# Changes to a minibinder against a Marinobacterium hydrogenase maturation protease

The target was a hydrogenase maturation protease from Marinobacterium, or possibly one domain of it.

Target sequence: MTAPELIIGIGSPFGDDRAGWAVIEGLQAASPPATLKLLSLDRPGPELIELMQSKGRVTLIDALLTEDYPPGQCMALTPAQLAQANSTSSHGFGLAQTLSLAHALHQLPKDLQLLAITIKQTSVDTVMSPEVASAAEALAQQLLKAHQTAMGSGGVGSLGSSSSSPS

Starting minibinder, 66 residues: PTFVERVIARLEELARKFPMFFSDDFVRKMKAVLRGSRRATDEILASNPSNRALFRRLMRVFYAMP

Predicted complex (target, then binder):
């Protein structure tokens, strides 16, 4: 049986800092399969380590406040890029430190993906900008499609998944 | 060193490396828990959600140590 995928949107209610939550909302609105588990978190600390314990892929999504990219870009982050993002994000700092603690405890998921949506503002009185909202919706659709492909590859007559003659 | 001494050494190492997660009060209570204090366990479980989550994960990790 294929392990369920876990997607965790990290964010806050303020402006573009909602981007990770918006991805989760987009996934929820798309009638996701039961094999896709979804969670929205507001600035998690060590509780993230407990919540991300999964046998399947774990995807963490956060906003990246940066001037290096236009807002509304989706990018995969390495640990080094996440450490640099900590210096420019009000809550990304805790994520890098929490993942470092998980690493020190040997508690990182075996298959961990870190994704960011670039943003330019986190004003308390603003709504999420259109370009960030569009990026969150596009990422939600991409993640759903990737999940369905992974489950289909594991469960149908595609390469290696439903072969009656494995080695 | 004894098992408890090794676990306390590991806790102190983690606390030095991650001071943002390991307050002095939390470390003191964790040491008391490792020495058998039920009162310290009850105090941690009554504290904030971050401390409770850290406690549960650490206990699982520590009792898996050789």
């Amino acid at each position: 049986m294929t392990a369920p995928e876990l997607i965790i949107g990290i964010g806050s209610p303020f402006g573009d800092d909602r981007a990770g939550w918006a991805v989760i909302e987009g996934l929820q609105a798309a009638s996701p399969p039961a094999t896709l588990k979804l969670l929205s978190l507001d600035r998690p600390g060590p509780e993230l380590i407990e919540l991300m314990q999964s046998k399947g892929r774990v995807t963490l999504i956060d906003a990246l406040l940066t001037e290096d990219y236009p807002p509304g870009q989706c990018m995969a982050l390495t640990p080094a890029q996440l450490a640099q993002a900590n210096s420019t994000s009000s809550h990304g700092f805790g994520l890098a430190q929490t993942l470092s603690l998980a690493h020190a405890l040997h508690q990182l998921p075996k298959d961990l993906q870190l994704l960011a949506i670039t943003i330019k503002q986190t004003s308390v009185d603003t709504v999420m900008s259109p370009e960030v909202a569009s990026a969150a919706e596009a990422l939600a659709q991409q993640l759903l499609k990737a999940h369905q492909t992974a489950m289909g590859s594991g469960g149908v007559g595609s390469l290696g998944s439903s072969s009656s003659s494995p080695s | 060193p004894t098992f408890v001494e090794r676990v306390i050494a590991r806790l102190e190492e983690l606390a030095r490396k991650f001071p943002m997660f390991f307050s002095d009060d939390f470390v003191r209570k964790m040491k008391a828990v490792l020495r058998g204090s039920r009162r310290a366990t009850d105090e941690i479980l009554a504290s904030n959600p971050s401390n409770r989550a850290l406690f549960r994960r650490l206990m699982r990790v520590f009792y898996a140590m050789p």

The site was mostly helical. One target stretch contributed Pro46, Ile49 and the acidic Glu47 and Glu50, while another ran from Gln97 past the nonpolar Leu101, Ala104 and Leu105 to Gln107 in a loop. All structures and binding outcomes were computed, and none were measured.

## Trial 1: Phe21Ser

The Phe21Ser variant was predicted to bind far less strongly than the starting design, the first running best. In a binder loop, Phe21 had rested against target Pro46, Gln97, Thr98 and Leu101. Small, polar serine probably could not cover that surface, and no reliable complex emerged.

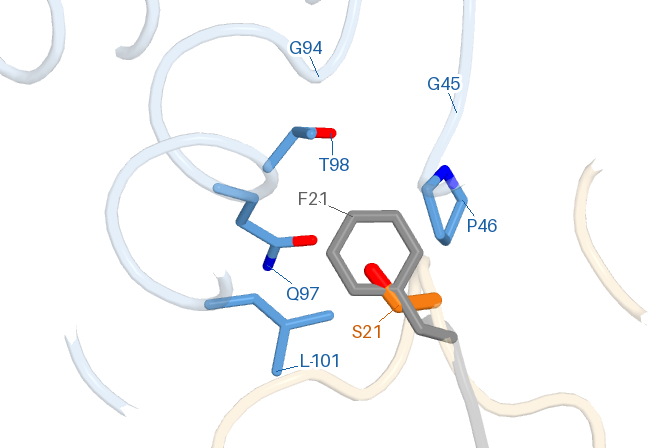
Phe21Ser, with the old side chain in gray, the new one in orange and target residues, including Pro46, Gln97, Thr98 and Leu101, in blue. Throughout, dashed lines are the polar contacts of just the one model drawn; the discussion ignores those that don't recur across predictions.

## Trial 2: Arg57Tyr

Against the target, the Arg57Tyr variant performed far worse in prediction than the running best. From binder helix 4, Arg57 had lain along target Ile49, formed a salt bridge with Glu50 and hydrogen-bonded to Gln107. Tyrosine left the binder's placement uncertain, perhaps because its rigid, bulky ring fitted poorly there.

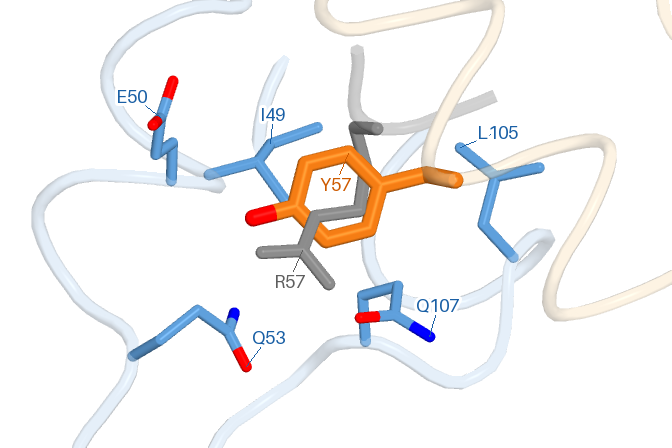
Arg57Tyr beside target Ile49, Glu50 and Gln107.

## Trial 3: Phe21Leu

Given Phe21Leu, the expected binding was greatly diminished, with no dependable pose. Leucine kept the position hydrophobic, so the surface between target Pro46 and Leu101 seemed to need the breadth or flatness of the ring as well.

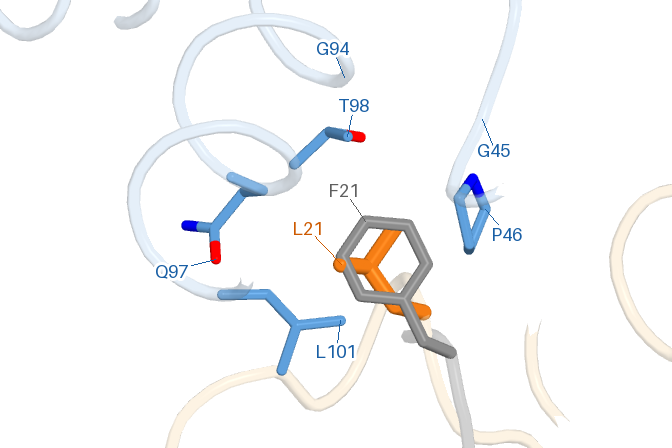
Phe21Leu among target Pro46, Gln97, Thr98 and Leu101.

## Trial 4: Phe21Gly

Introducing Phe21Gly brought a steep decline in predicted binding, and the complex was again uncertain. Glycine left nothing to fill the ring's place against the target and may also have loosened the binder loop.

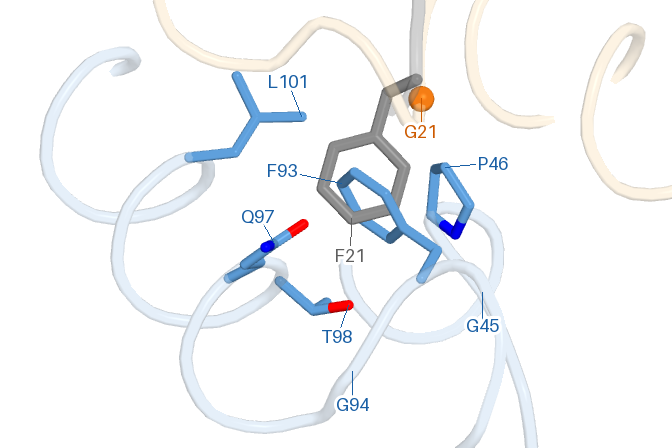
Phe21Gly with target Pro46, Phe93, Gln97 and Leu101.

## Trial 5: Phe18Thr

Phe18Thr appeared to leave modelled affinity far lower. Phe18, in the same binder loop, had covered target Ser100, Leu101 and Ala104. The variant could not be placed with confidence, and threonine was probably too short and polar for that helical face.

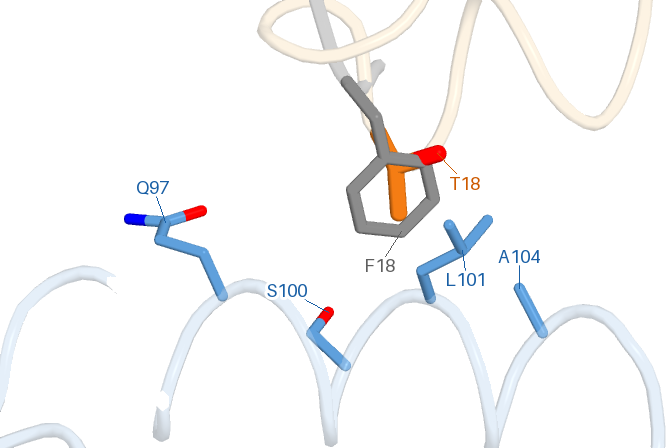
Phe18Thr facing target Ser100, Leu101 and Ala104.

## Trial 6: Ser50Tyr

As for Ser50Tyr, the binder ended up with worse predicted binding. Ser50, in binder helix 4, had hydrogen-bonded to target Glu47. Tyrosine carries its hydroxyl much farther out and may have crowded that spot, though there was no trustworthy pose to check.

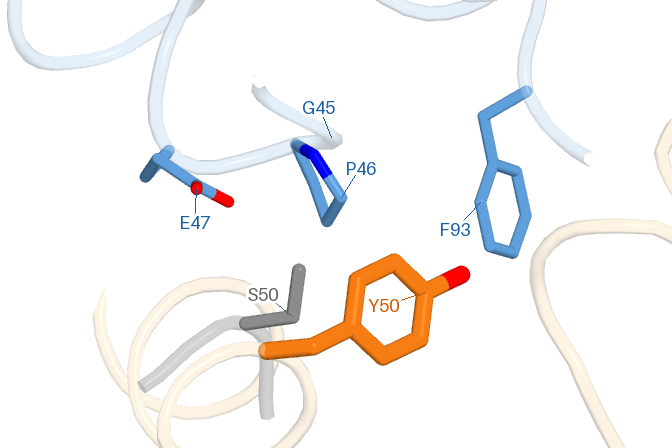
Ser50Tyr near target Pro46, Glu47 and Phe93.

## Trial 7: Arg57Pro

The Arg57Pro variant was predicted to bind about as strongly as the running best and was not kept. Proline still touched target Ile49 and Gln107 but lost arginine's salt bridge and hydrogen bond. New contacts may have compensated: binder Ser50 met target Pro46, and binder Arg60 hydrogen-bonded to target Gln107. Lost charge alone was therefore unlikely to explain the tyrosine result.

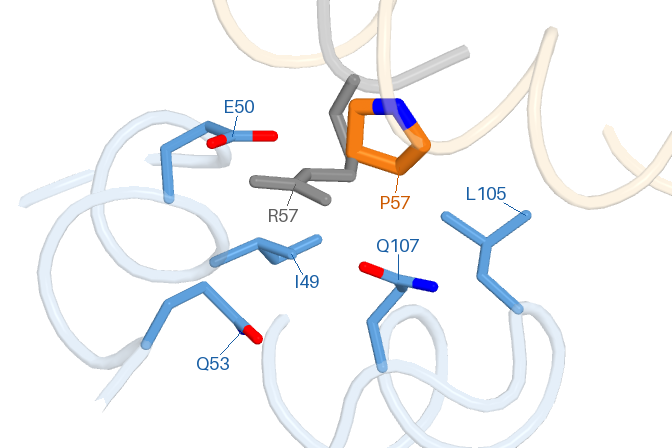
Arg57Pro beside target Ile49, Glu50 and Gln107.

## Trial 8: Phe18Val

The Phe18Val variant performed worse than the running best in the computation and gave no settled pose. Valine is nonpolar but, like threonine, short and branched, so it probably could not span target Ser100, Leu101 and Ala104 as the ring had.

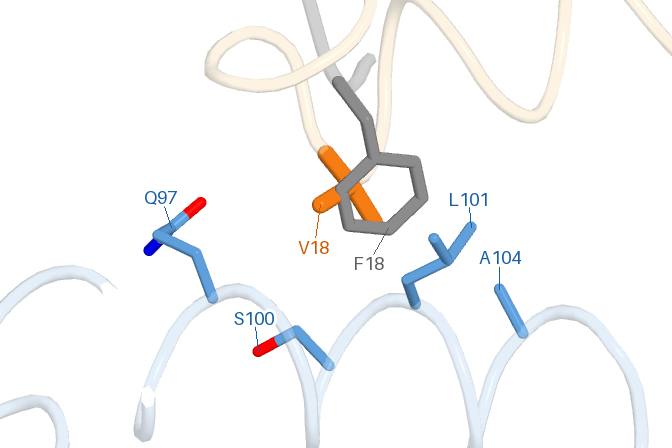
Phe18Val facing target Ser100, Leu101 and Ala104.

## Trial 9: Ala53Leu

With Ala53Leu, binding was expected to be sharply diminished. The methyl group of Ala53, in binder helix 4, had sat against target Glu47. That close approach may have left no room for leucine, and the binder found no convincing placement.

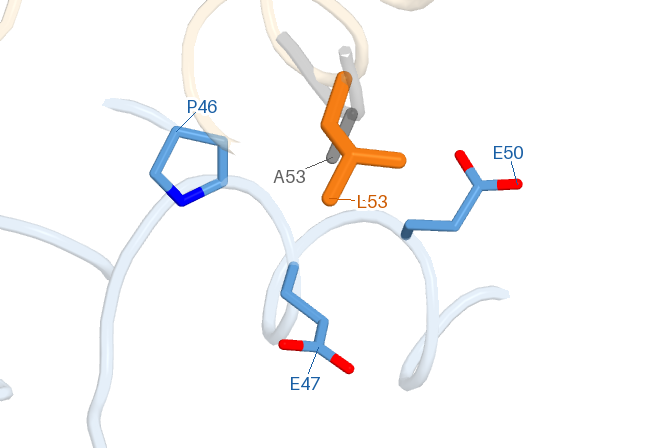
Ala53Leu near target Pro46, Glu47 and Glu50.

## Trial 10: Thr41Ala

Introducing Thr41Ala gave an improvement in predicted binding, and the variant became the running best. Neither residue at this position in binder helix 3 touched the target consistently, so direct contact did not explain the gain. Alanine favors helices more than threonine does and may have steadied the fold.

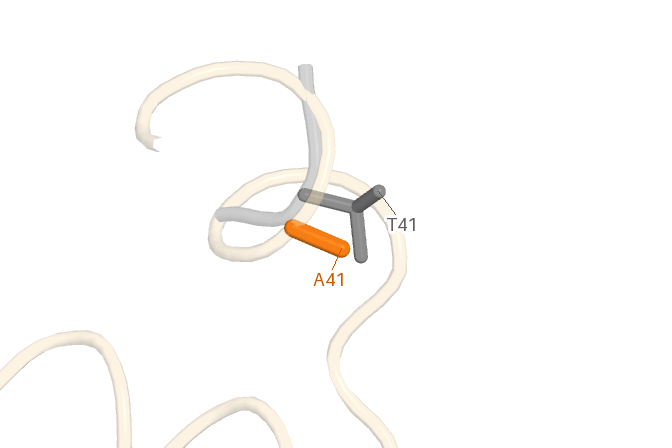
Thr41Ala, with no target residue close enough to draw.

## Trial 11: Leu54Met

Leu54Met, made on the Thr41Ala design, seemed to leave computed affinity much lower. Leu54, in binder helix 4, had pressed against target Pro46. The complex became uncertain, suggesting that leucine's compact, branched shape suited the proline ring better than a longer, flexible chain.

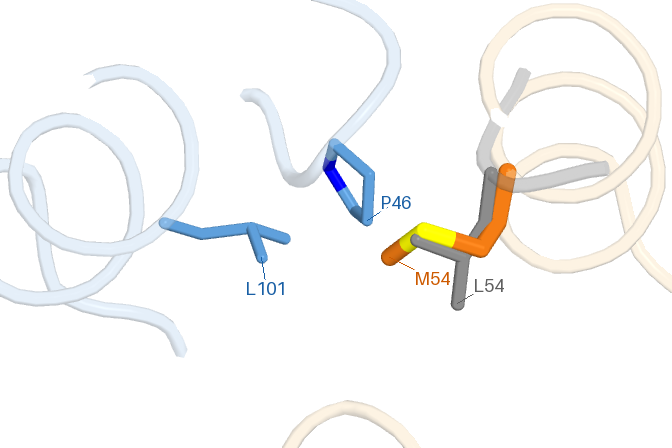
Leu54Met beside target Pro46 and Leu101.

## Trial 12: Ala53Lys

With Ala53Lys, the binder ended up binding far worse in the prediction. In the running best, Ala53 touched target Glu47 and Glu50, whereas lysine met only Glu47. Binder Arg56 lost its salt bridge to target Glu50, and binder Arg57 its packing against target Ile49 and Glu50. Binder Leu58 and Val61 gained contacts with target Leu105 and Gln107, respectively. Despite its complementary charge, lysine was probably too large, as leucine had seemed to be.

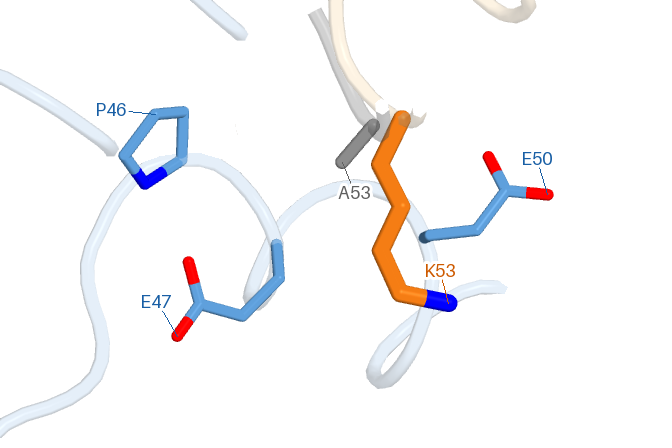
Ala53Lys near target Pro46, Glu47 and Glu50.

## Trial 13: Met20Gln

The Met20Gln variant was predicted to bind less strongly. Met20, in the binder loop, had leaned on target Gln97, while glutamine lay against target Phe93 instead. The polar amide may have made a poorer packing partner than methionine.

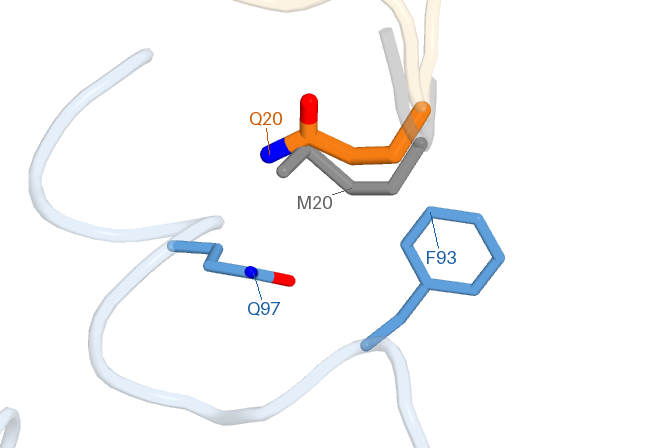
Met20Gln with target Phe93 and Gln97.

## Trial 14: Phe22Asp

Against the target, the modelled Phe22Asp variant performed far worse than the running best. Binder loop residue Phe22 had contacted target Leu101. No reliable pose resulted, plausibly because a carboxylate is costly to bury beside a hydrophobic side chain.

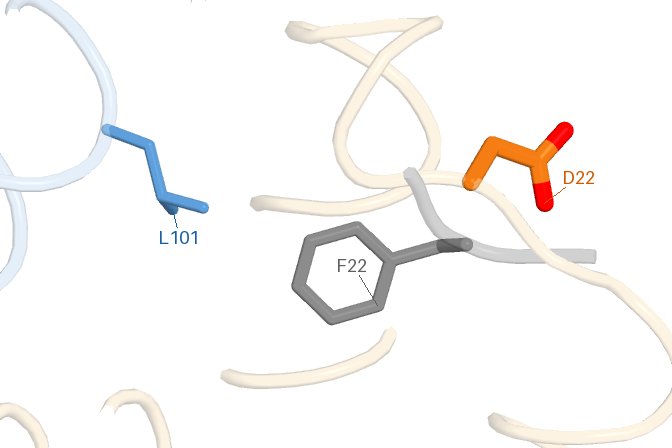
Phe22Asp laid onto the earlier design's pose, beside target Leu101.

## Trial 15: Leu58Arg

Given Leu58Arg, expected binding was greatly diminished, and the binder's position was unresolved. Leu58, in binder helix 4, had only grazed target Leu105, so losing that contact hardly explained the drop. A long, charged side chain may have disturbed the nonpolar packing nearby, including the binder's own.

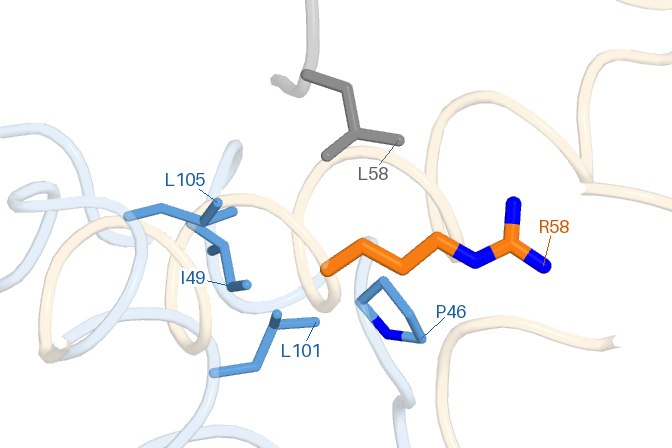
Leu58Arg laid onto the earlier design's pose, with target Pro46, Ile49, Leu101 and Leu105.

## Trial 16: Arg60Ile

Introducing Arg60Ile improved predicted binding, and the change joined Thr41Ala in the running best. Both side chains, in binder helix 4, merely brushed target Gln107. Binder Arg56 gained packing against target Glu50, so the benefit may have come indirectly, through the seating of the helix.

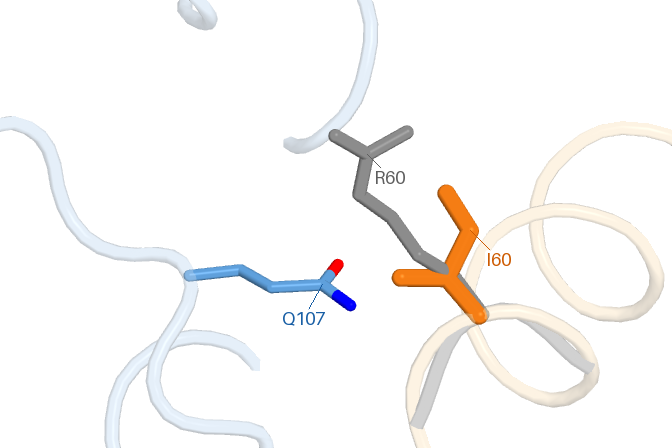
Arg60Ile near target Gln107.

## Trial 17: Val7Lys

Val7Lys appeared to leave modelled affinity higher and was carried forward with Thr41Ala and Arg60Ile. This position in binder helix 1 had no lasting target contact before or after. Elsewhere, binder Phe21 reached target Gly45 and binder Pro49 met target Glu47. That suggested a small shift in pose, though how lysine would cause it was unclear.

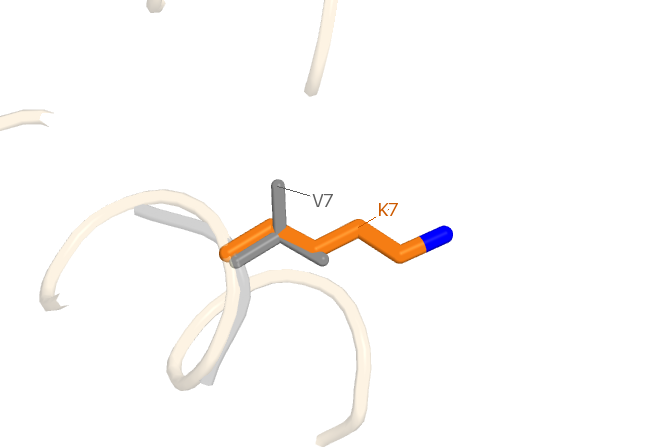
Val7Lys, with no target residue within drawing range.

## Trial 18: Leu11Val

As for Leu11Val, the binder was predicted to bind about as well as before, and the change was not kept. Neither side chain engaged the target steadily, and binder helix 1 apparently tolerated the smaller one.

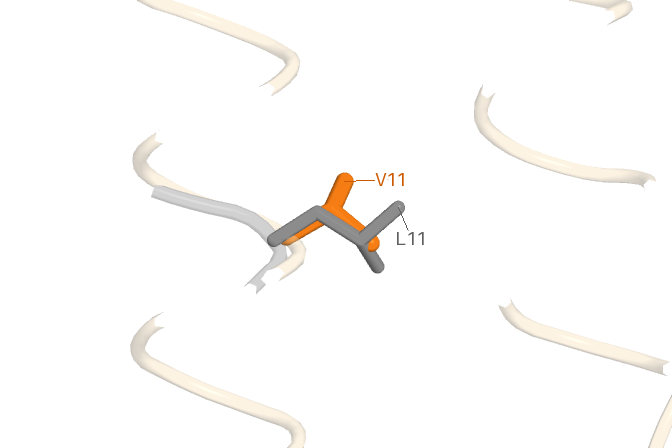
Leu11Val, with no target residue near enough to show.

## The design with Val7Lys, Thr41Ala and Arg60Ile

The overall best carried these three changes and was predicted to bind far better than the start, with a confidently modelled interface.

Final sequence: PTFVERKIARLEELARKFPMFFSDDFVRKMKAVLRGSRRAADEILASNPSNRALFRRLMIVFYAMP

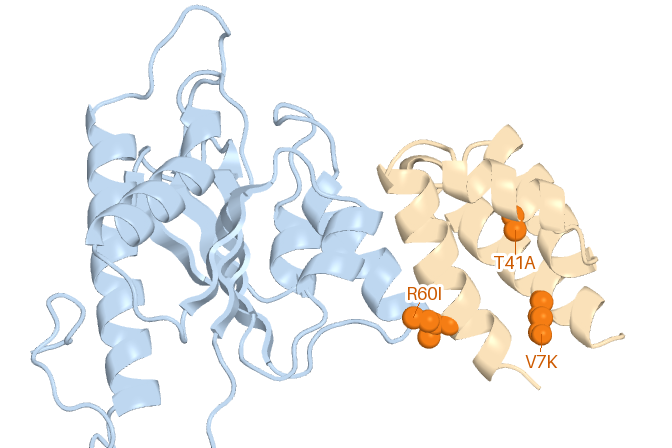
The whole final complex, with the target in pale blue, the binder in pale orange and the side chains changed by Val7Lys, Thr41Ala and Arg60Ile as orange spheres.

## What this target wants from a binder

The predictions favored a hydrophobic binder loop around target Leu101, with aromatic rings at Phe18 and Phe21 and with Met20 against target Gln97. Every smaller or more polar replacement tried in that loop fared worse. Binder Leu14 and Val61 covered target Leu105, and binder Arg10 hydrogen-bonded to the backbone of target Ala104, though these positions were not varied.

On binder helix 4, the predictions favored small Ala53 against target Pro46 and Glu47, and branched Leu54 against that proline. Binder Arg56 and Arg57 formed salt bridges with target Glu50, although proline was tolerated in place of Arg57.

The changes to avoid, by these predictions, were added bulk at binder positions 50 and 53, methionine at 54, tyrosine at 57, aspartate at 22 and arginine at 58. The favored design kept its contact residues intact and carried Lys7, Ala41 and Ile60 at positions with little or no target contact.